A minibinder against a bacterial DUF1579 protein

A phenylalanine on one strand of our target offered a binder both a ring to lean on and a backbone to hydrogen-bond with. The target was a bacterial DUF1579 domain-containing protein, and its partner was an 83-residue minibinder. All structures and binding outcomes here were computed, and none was measured.

The target sequence was: MAKLAFLLGRWSGHAHVLRGPGEPVLLAQTEEAQYKLDGLVLMIEGIGRTVPANNPVLQAVAIVSYDDESQTYRMRAFNDGRFLESELNLLENDKGLTWGFSLGEFQTRSVLEINEDGEWTERAELTIGSQPPKRLMDLTVRREPEDHGGS

The starting binder was: SSRGEVQEVKAELYALVQKFIDGGNTIPDKDIEQILDRLVALDAKDAVAVLKEVADDWPDDEPVYTLLVYTTHRFMIKVVFKR

Co-folded model of the target and the binder:
Amino acid sequence: MAKLAFLLGRWSGHAHVLRGPGEPVLLAQTEEAQYKLDGLVLMIEGIGRTVPANNPVLQAVAIVSYDDESQTYRMRAFNDGRFLESELNLLENDKGLTWGFSLGEFQTRSVLEINEDGEWTERAELTIGSQPPKRLMDLTVRREPEDHGGS
Amino acid sequence: SSRGEVQEVKAELYALVQKFIDGGNTIPDKDIEQILDRLVALDAKDAVAVLKEVADDWPDDEPVYTLLVYTTHRFMIKVVFKR
């Protein structure tokens, strides 16, 4: 679990999400990642809010653990009364994650990376058979400064 | 389900998509057919339910492929995700 420490903290920025017809919708995005159970799990809360009204319209919580038996990271992501379990794969540079799922010829792939500017970038795509991938969402958030008591 | 029921579901799906094809943004008809056939083969009742729900709010002048991508994504959530 220590290898996921690069996600820790509170992050803010923007997302573009396919939520219906037309272009993906711009949202104000926050991500907050914290260890729970003394570092046994990482909890990530993502919230997308309307602009400019700032109303929450997308909310998700992911719980990430390490399975010692299979030596894999496991994610359970919760949204809208449903959940998905998926394997997370750490990128070779240890500054990103990939995950996805398949149902027949339908495949999703998501990539989270910390870029050279220190931003949390994430993007998700759907691939249908041999068709080009279609973007479902992207986000870019920066780590917020912490308030360290009286400073 | 029987082959006759599958053909009726396919006809219903094509009818739902046809108005968006007539709206002018399209990909090759064979690609549309392949996507719809794959949805039906996986779960015919959920394919109809999801496409009807999405299509009710979809403008006729939007790209048909984006409709099918969004429908497929919603379908995968419905079939793969647990309660």

That phenylalanine was target F83, and it met the binder's tail. The binder's fourth helix lay across target F101, L103, F106 and L126 and reached the loop around target P21. Each variant was compared with the best design so far, the reference.

We began with F81V in the binder's tail, where phenylalanine touched target R82, F83, L84 and F101. The variant was a far poorer predicted binder. No reliable pose emerged, but short, branched valine probably could not cover that surface.

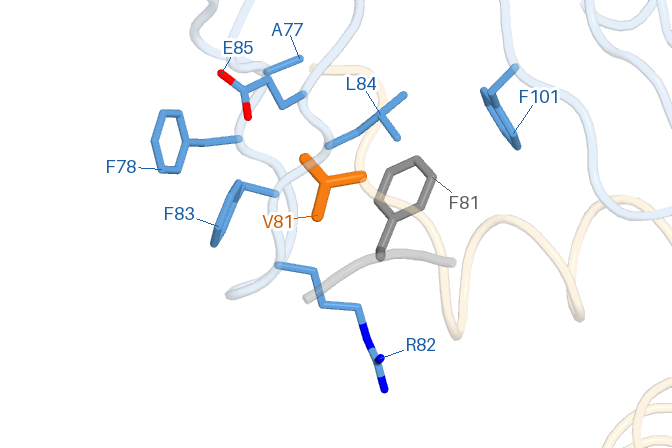
F81V beside target R82, F83, L84 and F101, with the old side chain gray, the new one orange and the target blue. These views use one predicted model apiece and draw its polar contacts as dashes; some don't hold up in repeat predictions, and the text doesn't count them.

Next came I77K+F81W, replacing the same phenylalanine and a fourth-helix isoleucine that grazed target R82. Predicted affinity was higher, and this became the reference. K77 hydrogen-bonded to target N79, while W81 contacted target A77, N79, R82, F83 and L84 and made a backbone hydrogen bond to R82. The polar contact, the broader ring or both may have helped.

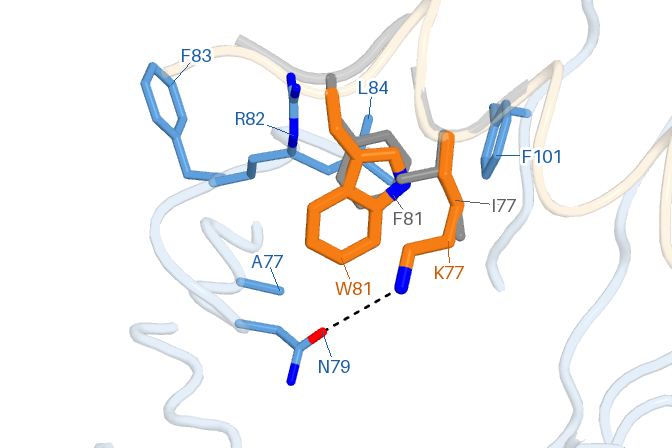
I77K+F81W with target A77, N79, R82, F83, L84 and F101.

V80W changed the end of the fourth helix, where valine rested against target F101 and L103. The modelled interaction got much weaker. The binder could not be placed with confidence, perhaps because tryptophan was too bulky there.

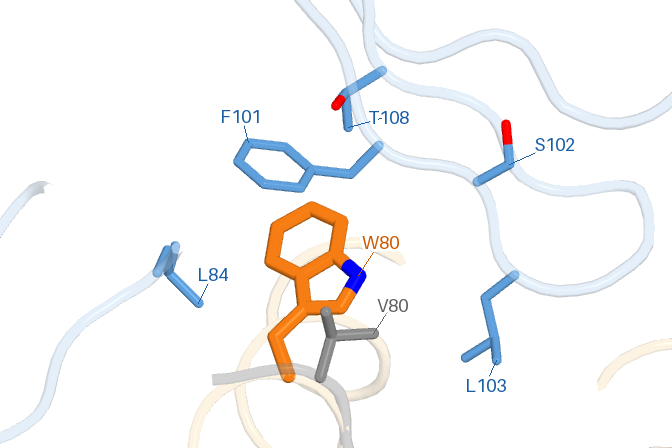
V80W among target L84, F101, L103 and T108.

K82D replaced the tail lysine that lay against target F83 and paired with its backbone. The predicted effect was strongly negative, with no dependable pose. Reversing the charge or shortening the side chain could have been responsible.

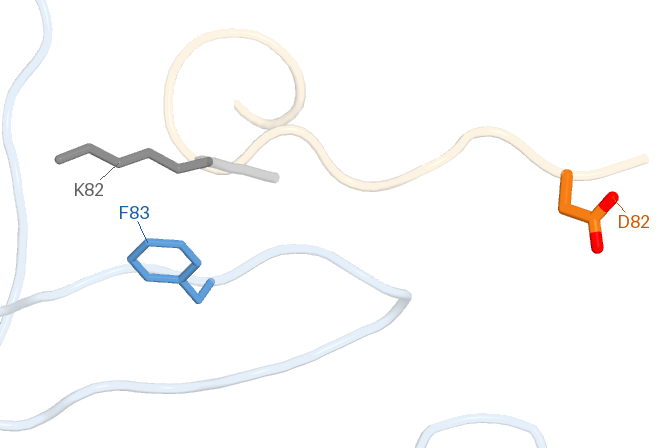
K82D next to target F83.

W81M exchanged the tail tryptophan spanning target A77, N79, R82, F83 and L84. It scored about level with the reference, which was retained. Methionine kept target R82, F83 and L84, binder K77 lost its hydrogen bond, and binder V80 gained target L84. A long, flexible hydrophobic chain could apparently stand in for the ring.

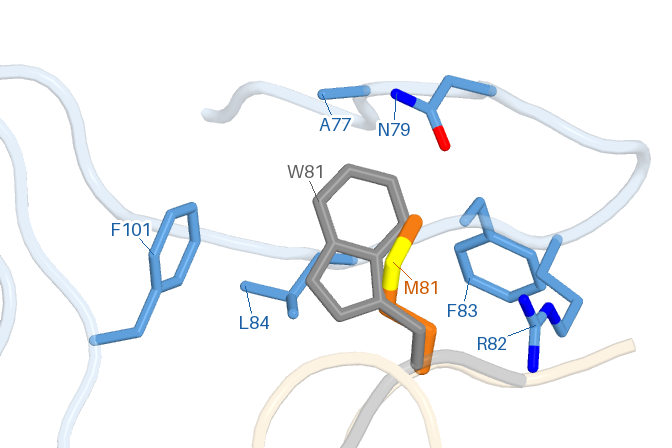
W81M with target A77, N79, R82, F83 and L84.

K82W returned to the lysine paired with target F83. Predicted affinity was much lower, and the binding mode was uncertain. Since tryptophan is neutral, an introduced negative charge could not explain both results here.

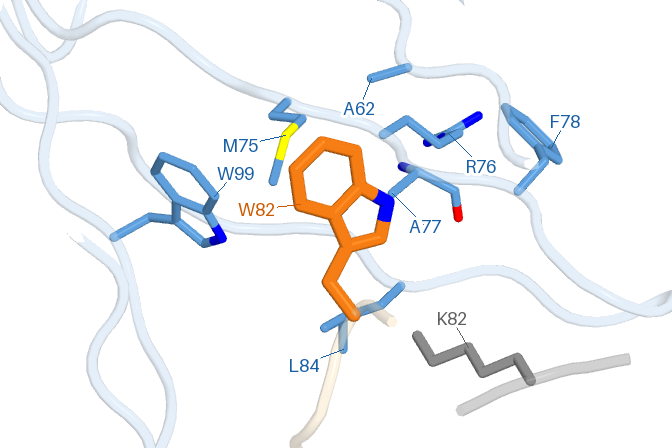
K82W with target M75, A77, F78, L84 and W99.

K82S put a small polar residue at that same contact with target F83. It scored far below the reference, again without a trustworthy pose. All three replacements could in principle make the backbone bond, so lysine's long aliphatic stem or positive charge probably mattered.

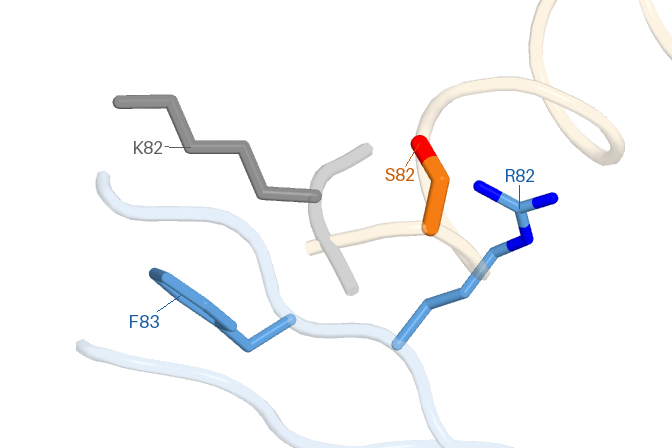
K82S near target R82 and F83.

Early in the fourth helix, E62P replaced a glutamate that touched target P21 and hydrogen-bonded to the backbone of target G22. This was a much poorer predicted binder, with no clear placement. Proline cannot make that side-chain bond and may also have distorted the local backbone.

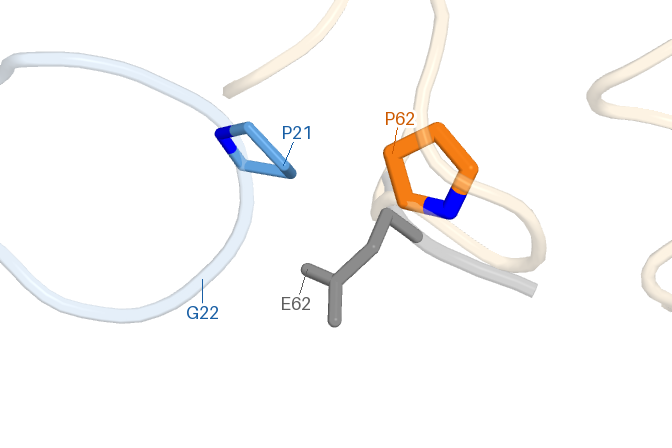
E62P beside target P21 and G22.

P59A+Y70K changed a loop proline resting on target P21 and a fourth-helix tyrosine that covered target L18, R19 and G20 and bonded to the R19 backbone. The modelled interaction got far weaker, leaving the pose unresolved. Either swap could have loosened the hold on this target loop.

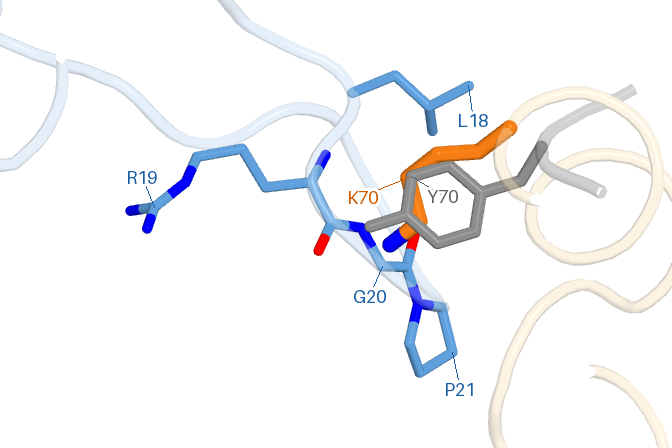
The Y70K swap with target L18, R19, G20 and P21.

T72I altered a mid-helix threonine facing target F106, L126 and I128. The predicted effect was positive, and the variant became the reference. Isoleucine kept those neighbours, and replacing a hydroxyl with hydrocarbon likely suited their nonpolar surface. Binder Y65 also gained target I128 and K134, while binder E62 lost its bond to target G22.

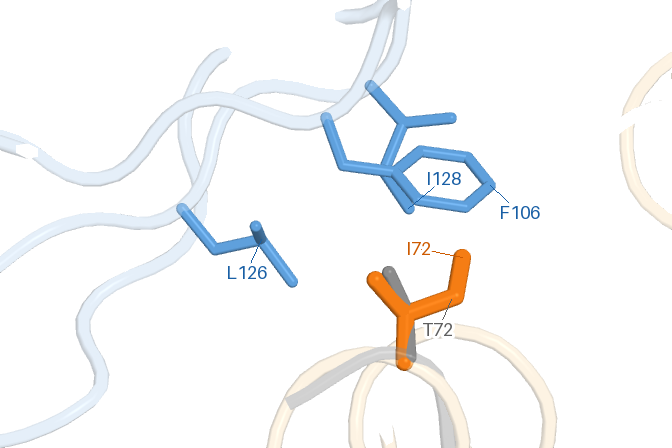
T72I against target F106, L126 and I128.

K77L replaced the helix lysine bonded to target N79. Predicted affinity was far lower. Leucine found no lasting partner, binder W81 lost its backbone bond, and binder Y65 left target Q131. A polar side chain seemed preferable, although W81M had lost the N79 bond without evident cost, so that bond alone was an incomplete explanation.

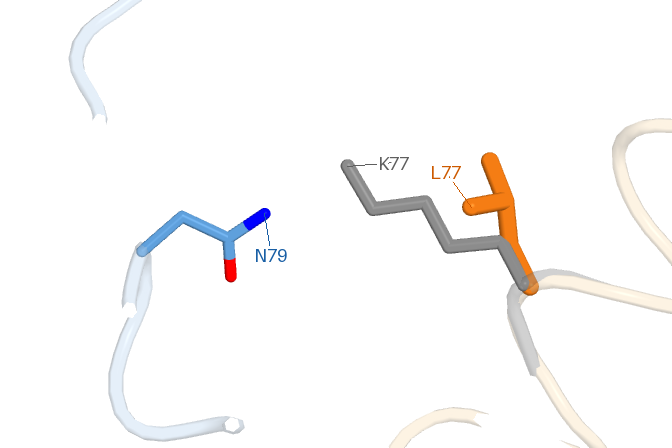
K77L opposite target N79.

R83M changed the binder's terminal arginine, which lay against target R82 despite their like charges. It scored far below the reference. Methionine made no stable contact and the binder shifted, gaining contacts at target F106 and P132 but losing others, including the backbone bond from binder W81. Arginine's packing may have outweighed any repulsion.

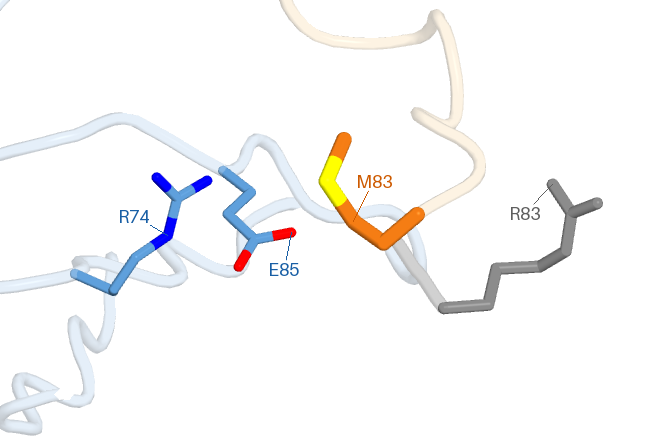
R83M with target R74 and E85.

W81F restored the original tail residue where tryptophan now touched target A77, F78, N79, R82, F83 and L84. It was a poorer predicted binder. Phenylalanine reached only the last three and lacked the backbone bond. This isolated a benefit of tryptophan, perhaps its reach, though methionine's earlier tie suggested that fit counted as well as size.

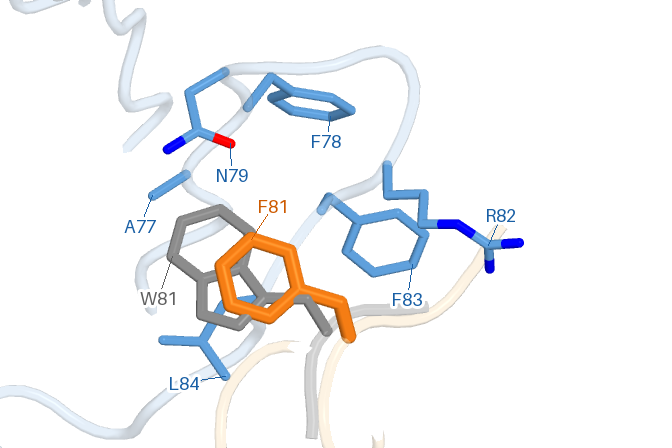
W81F among target A77, F78, N79, R82, F83 and L84.

P59D replaced the proline that sat against target P21, in the loop before the binder's fourth helix. The predicted effect was strongly negative, and no convincing pose was found. A charged, more flexible residue may have given up both the ring-to-ring contact and the loop's shape.

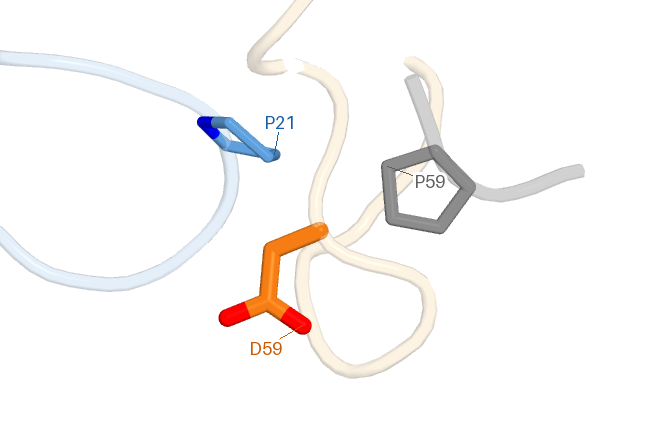
P59D beside target P21.

V80T+R83K changed the valine on target F101 and the arginine on target R82. The modelled interaction got weaker. Threonine touched target L103 instead, while lysine stayed against target R82. A hydroxyl may have suited the hydrophobic patch poorly, but the two effects could not be separated.

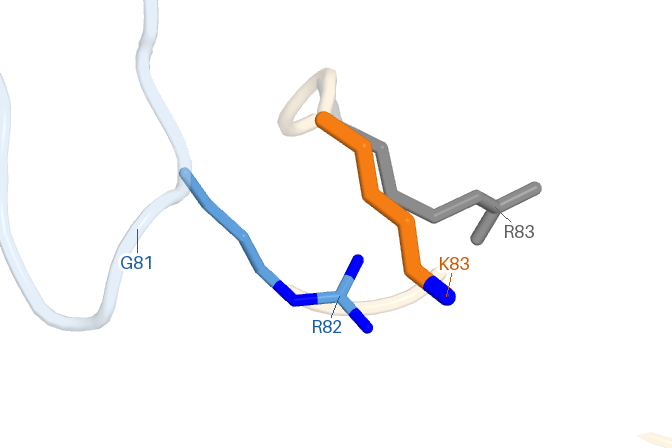
The R83K swap with target G81 and R82.

I72W+H73I altered two neighbours in the fourth helix, the isoleucine on target F106, L126 and I128 and the histidine on target L136. Predicted affinity was much lower, and the binder's position was left in doubt. Tryptophan may have crowded the interface, or the histidine ring may have been missed, and neither swap could be singled out.

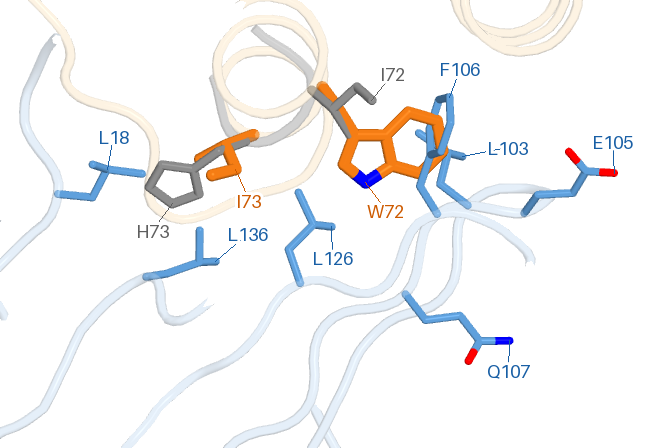
I72W+H73I with target L18, L103, F106, L126 and L136.

H73Q changed only that histidine, which leaned on target L136. The variant was a far poorer predicted binder. Glutamine still touched target L136, while binder Y65 lost target K134 and binder E62 regained its bond to target G22. These small changes did not explain so large a drop, though a rigid ring may have fitted better than a flexible amide.

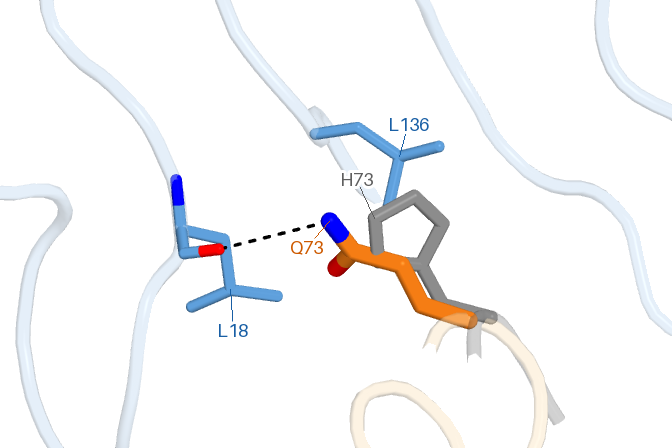
H73Q near target L18 and L136.

K78R exchanged one positive residue for another late in the fourth helix, where lysine only brushed target R82. It scored far above the reference and took its place. Arginine made just as little contact, but the binder settled into a different pose. Binder F20 and I32 now met target P21, and binder V48 met target L103. In return, binder D31, I35 and R38 gave up contacts with target Q131, I128 and E105, respectively. The gain may have come from the new hydrophobic packing, but the contacts did not show why arginine would cause the shift.

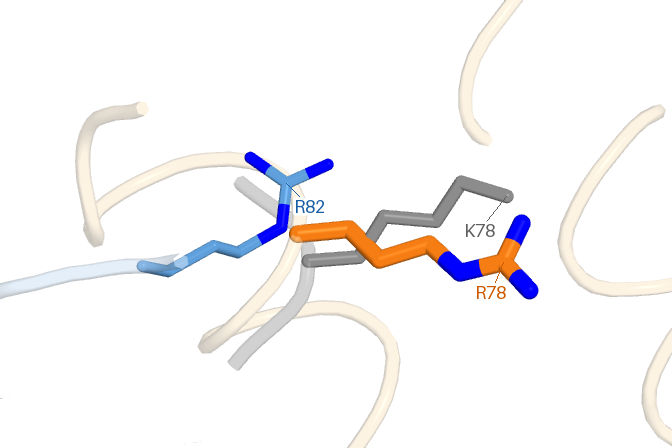
K78R beside target R82.

That variant was the best design overall. It carried T72I+I77K+K78R+F81W and was a far better predicted binder than the start, with a confidently modelled interface.

Its sequence was: SSRGEVQEVKAELYALVQKFIDGGNTIPDKDIEQILDRLVALDAKDAVAVLKEVADDWPDDEPVYTLLVYTIHRFMKRVVWKR

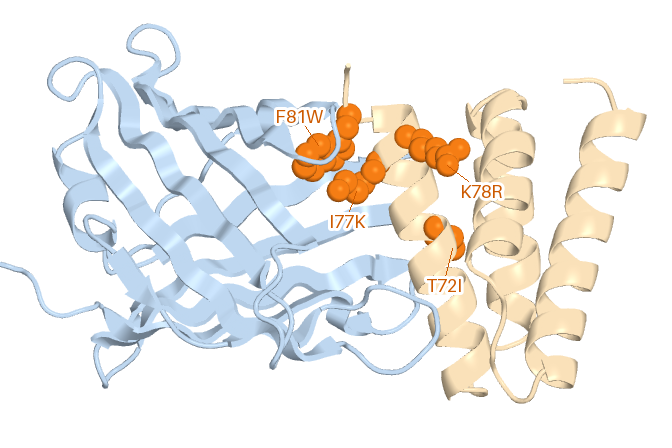
The final complex, with the target pale blue, the binder pale orange and the side chains that differ from the start as orange spheres.

So what did this target want from a binder? The predictions favored a helix laying medium-sized hydrophobic side chains on target F101, L103, F106, L126 and I128. Binder I72, M76 and V80 formed the heart of that face, although M76 was never varied. Isoleucine was preferred to threonine at binder position 72, and variants with tryptophan at 72 or 80 fared badly. Along the same helix, the predictions favored histidine at 73, a lysine at 77 within reach of target N79, and arginine at 78, whose benefit seemed indirect.

In the binder's tail, they favored a large or long hydrophobic side chain at 81, tryptophan or methionine, with phenylalanine behind and valine far behind. They also favored the long, positive K82 on target F83 and R83 on target R82, despite the like charges of that last pair. Near the target loop around P21, they favored keeping binder P59, E62 and Y70, though the tyrosine was only changed in a pair. By these predictions, the things to avoid were an acid at 59, proline at 62, nonpolar replacements at 77 or 83, and an acidic, small or bulky aromatic residue at 82.